# Interface preferences of a minibinder against a DUF3795 protein

The target was a bacterial DUF3795 domain-containing protein, possibly represented here by a single domain.

Target sequence: MAKNIACCGLDCDECLAYKATVSNSDELRKQTADQWSKMFNGNIEPETINCLGCKSEVLFSHCNVCEIRKCSLDKGLDNCGKCSQFSCETVEGVLQHAPEARVNLERIKNFQ

Starting minibinder, 78 residues: SALTRMQFREMRRMAIMAEAIAGGDYREVQKNIVDQIAEMADERYADDVQRLRDMLERGDPSEDIHTELVRLLDRLIN

Predicted complex (target, then binder):
Amino acid sequence: MAKNIACCGLDCDECLAYKATVSNSDELRKQTADQWSKMFNGNIEPETINCLGCKSEVLFSHCNVCEIRKCSLDKGLDNCGKCSQFSCETVEGVLQHAPEARVNLERIKNFQ
Amino acid sequence: SALTRMQFREMRRMAIMAEAIAGGDYREVQKNIVDQIAEMADERYADDVQRLRDMLERGDPSEDIHTELVRLLDRLIN
Repeated sequence: MAKNIACCGLDCDECLAYKATVSNSDELRKQTADQWSKMFNGNIEPETINCLGCKSEVLFSHCNVCEIRKCSLDKGLDNCGKCSQFSCETVEGVLQHAPEARVNLERIKNFQ
Repeated sequence: SALTRMQFREMRRMAIMAEAIAGGDYREVQKNIVDQIAEMADERYADDVQRLRDMLERGDPSEDIHTELVRLLDRLIN
């Protein structure tokens, strides 16, 4: 069972920003920033590659605008697996293409 | 290589997050990812890359492009 999941069910242990932050790896920050800059055609600085999870105060900038995270936190939930309206249209934007995230959230839903 | 697979895995994760987060037209991000795949992937995937480029060029729905992009990335990772 994945134990470090985001509000949307994705595994934070697989996230390069999370990995770079917990290991304090400047090399991984540089690799991540380079790749993300190419994908978004931008100039992401390595020192901004920080994230300690959806409930933390340390977040990469895109996490601050994530509708799934905002909804989950506004309802006081650790993740969408604890939501009585699981799985809504908003979280299905992730789950339809990330079966591993769906498995994670369904396990949490069923385990409570 | 291990590095190349890591980069494809990250492309997949970011494609999913871009679709989920930005509630708009992601065609520029999709194009940038397809261009990176074209530069990095073995030539045996050239037809798959061209199919995605054709979808982008003709303006197919972003959700359909996203589905095919993630399918290609899953193959590249494995």

The site on the target was mostly helical. It included nonpolar residues such as Trp36, Met39, Phe40 and Val94, polar ones such as Gln35, His97 and Glu100, and a loop bearing Leu10 and Asp11. Each round introduced one or more mutations into the working design, the best binder found up to that point. All structures and outcomes were computed predictions, without experimental confirmation.

## Contacts from helices 2, 4 and 1

In round 1, valine 29 to phenylalanine appeared inconsequential for predicted binding and was not retained. The valine, in helix 2, lay against target Phe40. The larger ring also reached target Met39, without evident benefit.

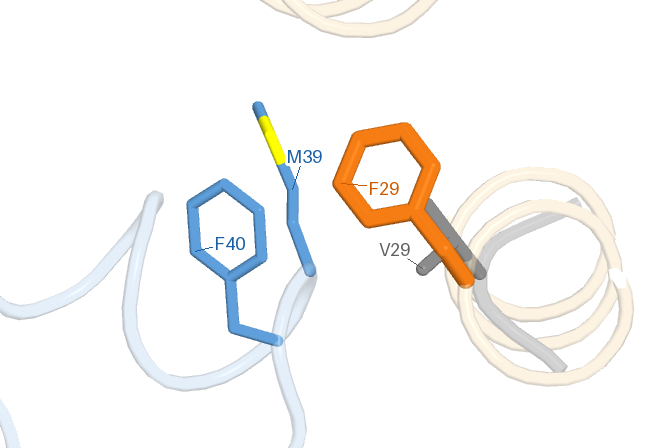
Valine 29 to phenylalanine beside target Met39 and Phe40, with the old side chain gray, the new one orange and target residues blue. In every panel, a dashed line is a polar contact in that particular model; the text counts only contacts that most of the models share.

In round 2, the glutamate 63 to lysine variant roughly paralleled the working design in modelled binding and was set aside. Either side chain at this helix 4 position only grazed target Gln96, which may explain why reversing the charge mattered little.

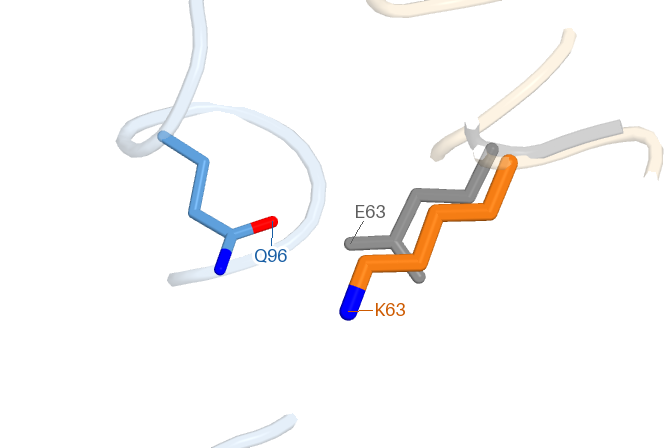
Glutamate 63 to lysine, with target Gln96.

The round 3 binder, bearing arginine 12 to glutamate, was predicted to engage the target less tightly than the working design. From helix 1, the arginine had formed a salt bridge with target Glu100 and a hydrogen bond to the backbone of target His97. Glutamate made no stable contact, and its negative charge was probably unwelcome near Glu100.

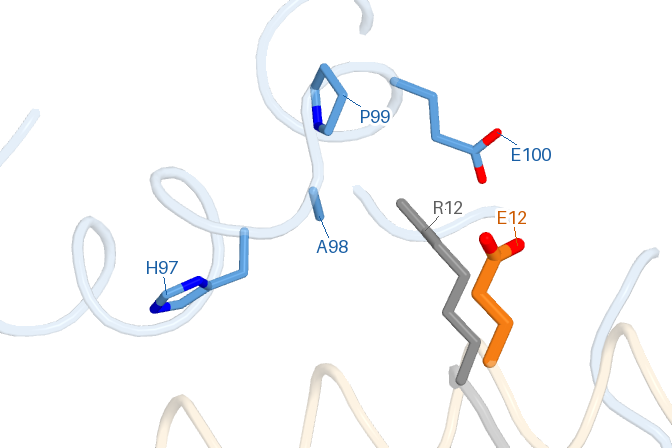
Arginine 12 to glutamate, with target His97 through Glu100.

Round 4 combined leucine 3 to asparagine, methionine 17 to leucine and valine 29 to phenylalanine. With these made, binding was expected to be better, and all three entered the working design. In helix 1, Asn3 hydrogen-bonded to target Gln31, where leucine had lacked a stable partner, and Leu17 preserved the packing against target Leu10. Binder Phe29 again covered target Met39 and Phe40.

Elsewhere, binder Ala20 gained a backbone hydrogen bond with target Glu67 and contact with target Ile68, while binder Glu10 bonded to the backbone of target Leu16. Phe29 alone had been neutral, and no single mutation could be credited.

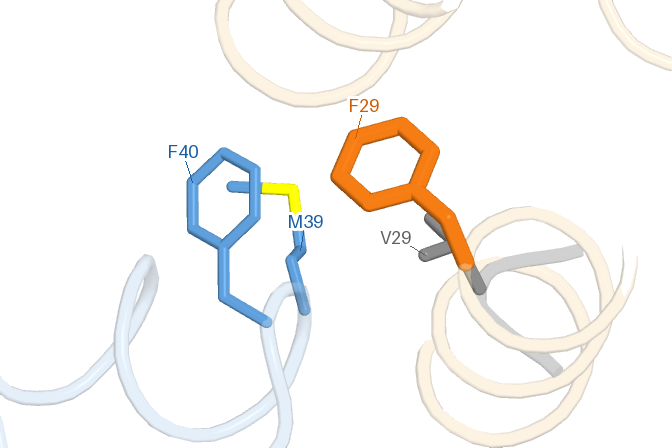
Valine 29 to phenylalanine, with target Met39 and Phe40.

## Helix 1 and its neighbours

Round 5 set arginine 13 to glycine against the working design, and predicted binding was weaker. The arginine had rested on target Leu10 and Cys15 while hydrogen-bonding to the backbone of target Asp11. Glycine lost these interactions, and its flexibility may also have loosened helix 1.

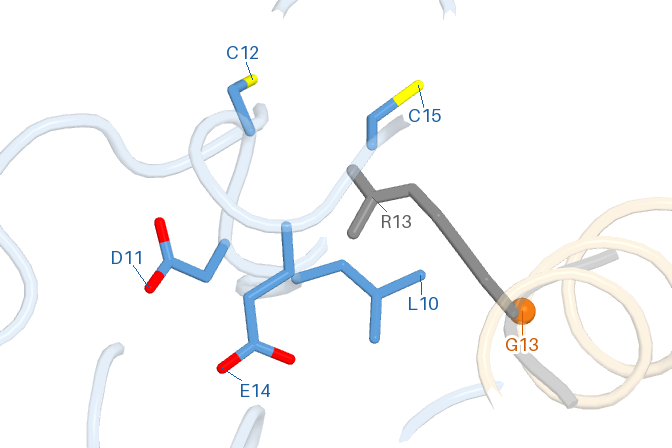
Arginine 13 to glycine, with target Leu10, Asp11 and Cys15.

In round 6, arginine 13 to methionine, asparagine 32 to tryptophan and isoleucine 33 to leucine together appeared highly unfavorable to modelled binding. The binder could not be placed reliably, so its new contacts were unknown. Methionine could not have reproduced the arginine's hydrogen bond, and both helix 2 residues had touched target Met39, Asn32 also bonding to its backbone. Any of the mutations might have contributed.

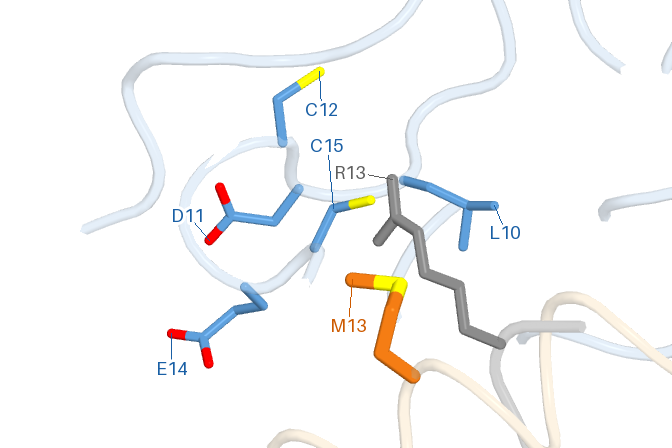
Arginine 13 to methionine, with target Leu10, Asp11 and Cys15.

The arginine 12 to glutamine variant of round 7 fell far short of the working design in predicted binding. Though polar, glutamine held neither target His97 nor Glu100, and binder Ala20 lost its contacts too. Since a neutral residue also failed here, charge repulsion was unlikely to be the whole explanation for round 3.

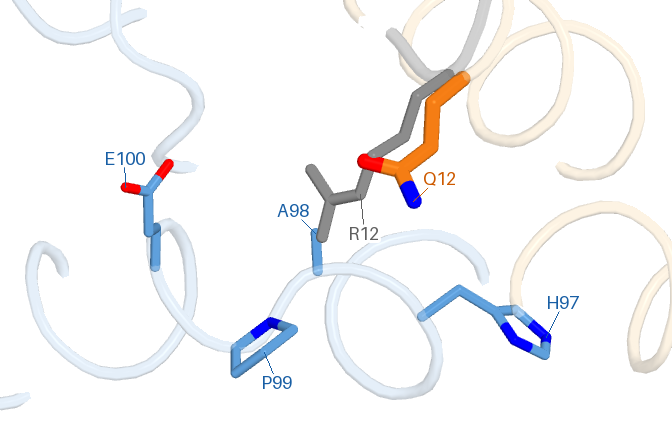
Arginine 12 to glutamine, with target His97 through Glu100.

In round 8, the binder bearing isoleucine 21 to methionine was computed to engage about as tightly as the working design, which was kept. Packing at this helix 1 position shifted from target His62 to target Cys66, while binder Ala20 lost its contacts. The position seemed to tolerate another nonpolar shape.

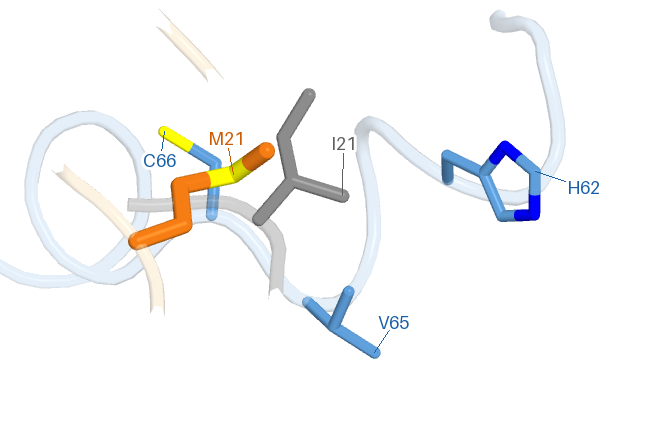
Isoleucine 21 to methionine, with target His62, Val65 and Cys66.

With arginine 9 to alanine made in round 9, binding was expected to be comparable, and the mutation was not adopted. This helix 1 arginine had only brushed target Glu14, so little was apparently lost when alanine left it without a partner.

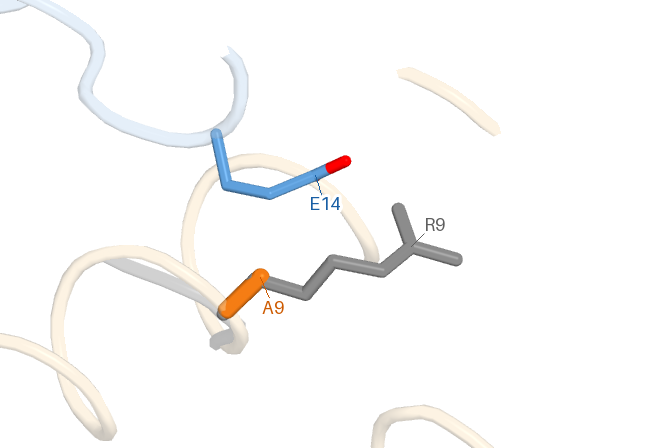
Arginine 9 to alanine, with target Glu14.

Round 10 paired arginine 12 to lysine with glutamate 39 to arginine, and predicted binding was weaker than the working design's. Lysine kept the positive charge but lost the salt bridge to target Glu100 and scarcely reached target His97. In helix 2, binder Arg39 lost the glutamate's marginal contact with target Lys38. Lysine's shorter reach was a plausible cause, although the mutations were not separated.

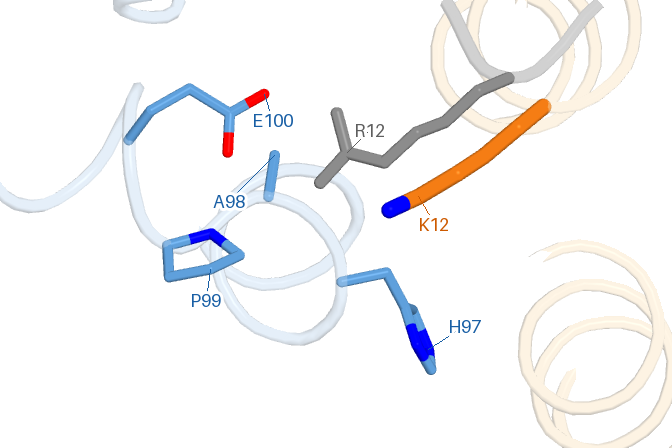
Arginine 12 to lysine, with target His97 through Glu100.

In round 11, arginine 12 to phenylalanine seemed unfavorable to computed binding. The ring made only glancing contact with target His97 and could form no salt bridge, suggesting that bulk was no substitute for arginine's charged, hydrogen-bonding tip.

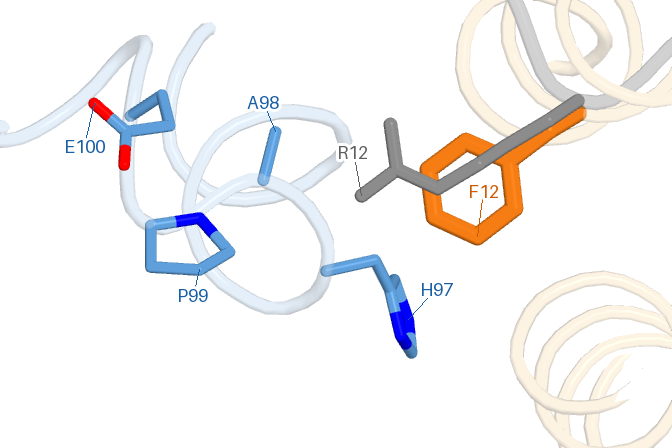
Arginine 12 to phenylalanine, with target His97 through Glu100.

The round 12 variant, with arginine 13 to phenylalanine, alanine 20 to tyrosine and isoleucine 21 to phenylalanine, underperformed the working design in predicted binding. Each ring found a surface: Phe13 on target Leu10, Glu14 and Cys15, Tyr20 on target Ile68, Gly93 and Val94, and Phe21 on target His62 and Cys66. However, the hydrogen bonds to the target backbone at Asp11 and Glu67 disappeared, and binder Ile16 left target Val94 and His97. The added packing apparently did not repay these losses.

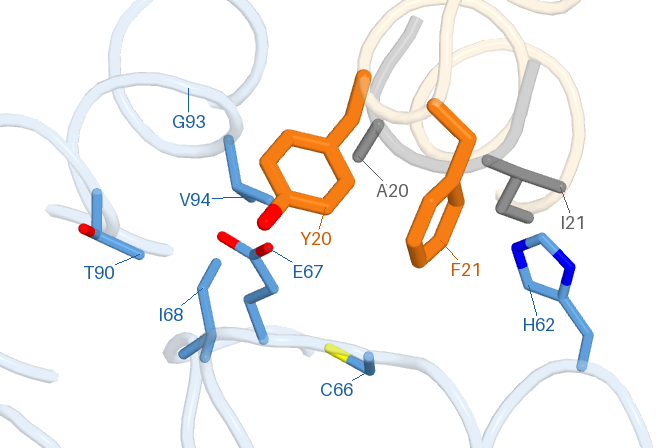
Alanine 20 to tyrosine and isoleucine 21 to phenylalanine, with target His62, Cys66, Ile68 and Val94 and the old binder superimposed on the new pose.

## The surfaces around target His97 and Gln35

In round 13, the binder bearing histidine 66 to leucine was predicted to engage the target more tightly and became the working design. Both side chains packed from helix 4 against target His97, and leucine may have offered a better nonpolar surface for that ring. Binder Ile21 also gained contact with target Phe40 and Cys66.

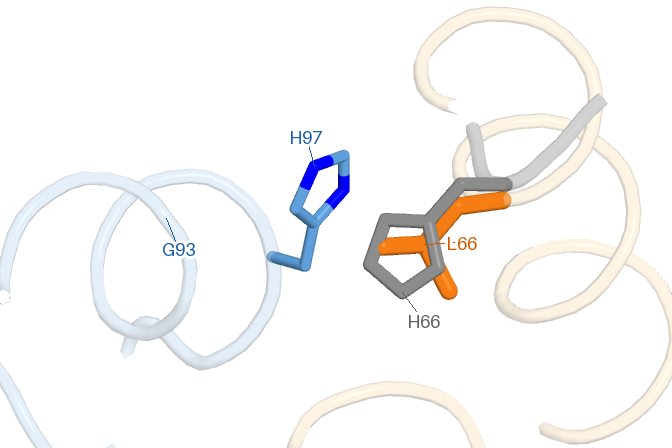
Histidine 66 to leucine, with target Gly93 and His97.

When glutamate 10 to glutamine was made in round 14, binding was expected to improve, and the mutation was carried forward. This helix 1 residue kept its packing on target Leu16 and Gln35 and its bond to the Leu16 backbone, gained target Cys15, and gave up its interactions with target Trp36. Nearby, binder Gln7 gained hydrogen bonds to target Gln31 and Gln35. A neutral amide was perhaps easier to bury here than a carboxylate.

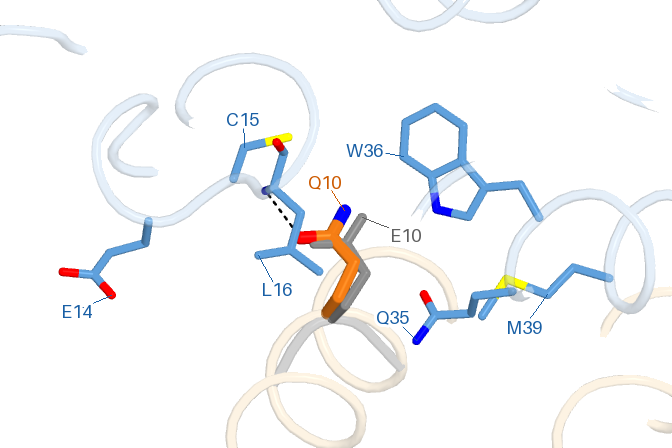
Glutamate 10 to glutamine, with target Cys15, Leu16, Gln35 and Trp36.

Round 15 compared isoleucine 16 to serine with the working design, and modelled binding was much weaker. The isoleucine, in helix 1, had packed against target Val94 and His97. Serine instead hydrogen-bonded to the His97 backbone, seemingly a poor exchange for covering a nonpolar patch.

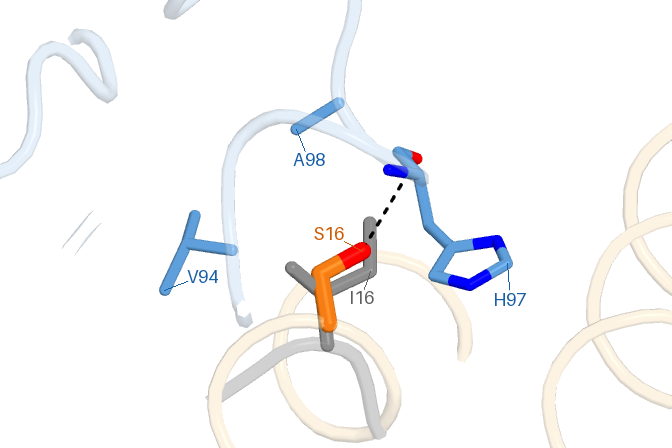
Isoleucine 16 to serine, with target Val94, His97 and Ala98.

## The surfaces around target Leu10 and Phe40

In round 16, arginine 13 to lysine with isoleucine 21 to glutamate appeared unfavorable to predicted binding. Lys13 retained only target Cys15. Glu21 hydrogen-bonded to target His62 but abandoned the packing on target Phe40 and Cys66, so either mutation could have been costly.

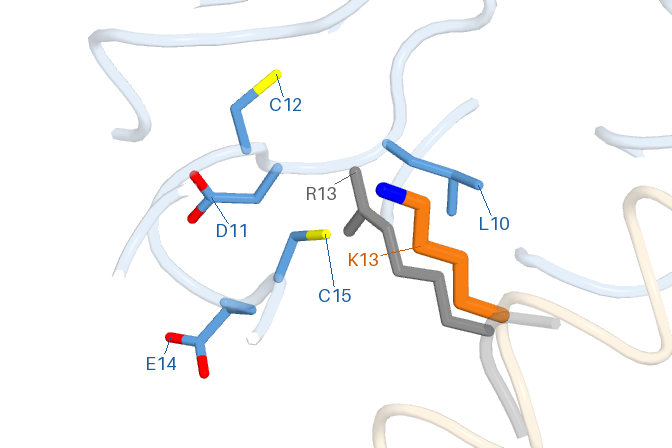
Arginine 13 to lysine, with target Leu10, Asp11 and Cys15.

In round 17, the variant with arginine 13 to lysine alone trailed the working design in computed binding. Lysine preserved the charge and the packing on target Leu10 and Cys15, but not the hydrogen bond to the target Asp11 backbone. This pointed to a need for arginine's guanidinium group, although binder Gln7 also lost hydrogen bonds.

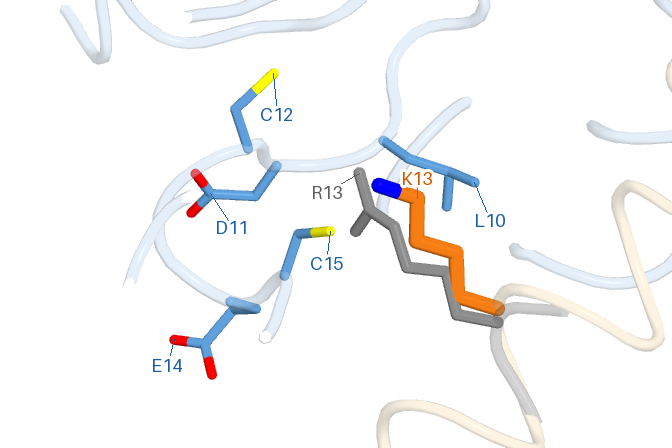
Arginine 13 to lysine, shown beside target Leu10, Asp11 and Cys15.

The round 18 binder, bearing alanine 22 to leucine and leucine 56 to tyrosine, was predicted to engage more tightly than the working design, and both mutations were kept. From helix 1, Leu22 reached target Phe40, where alanine had made no stable contact. Binder Ile16 also gained target Ala98, and binder Ile21 gained target His62. Position 56, in helix 3, had no lasting target contact before or after. Leu22 therefore offered the more direct explanation, though it was never tested alone.

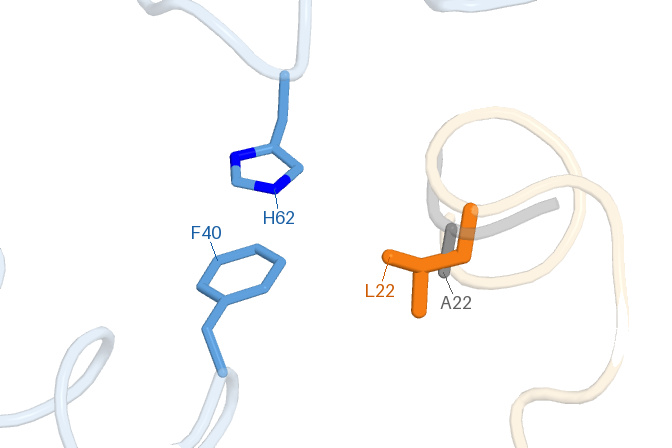
Alanine 22 to leucine, with target Phe40 and His62.

## The interface as a whole

The round 18 design was the best overall, with predicted binding far better than at the start. It carried the new residues Asn3, Gln10, Leu17, Leu22, Phe29, Tyr56 and Leu66.

Final sequence: SANTRMQFRQMRRMAILAEAILGGDYREFQKNIVDQIAEMADERYADDVQRLRDMYERGDPSEDILTELVRLLDRLIN

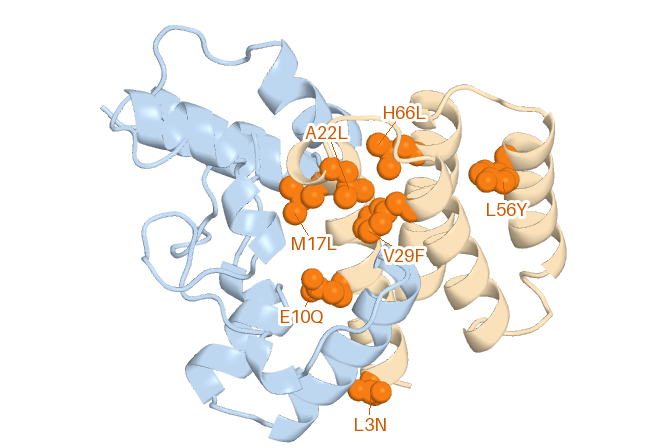
The final complex, with the target pale blue, the binder pale orange and side chains that differ from the start as orange spheres.

The predictions favored an interface carried by binder helix 1, with arginine at position 12 to pair with target Glu100, arginine at 13 to bond to the target Asp11 backbone, and a nonpolar side chain such as isoleucine at 16 against target Val94 and His97. They preferred glutamine to glutamate at binder position 10 and leucine to histidine at 66. Nonpolar binder residues at 14, 21, 22, 29 and 33 covered the target's Met39 and Phe40 patch, although their individual value was less certain. Binder positions 9 and 63 tolerated the substitutions tried.

The predictions argued against replacing binder Arg12 or Arg13, even with lysine, and against a small polar residue at 16. Aromatic residues at 20 and 21, glutamate at 21 and the mutations at 32 and 33 were suspect only, because each was tested alongside the loss of Arg13.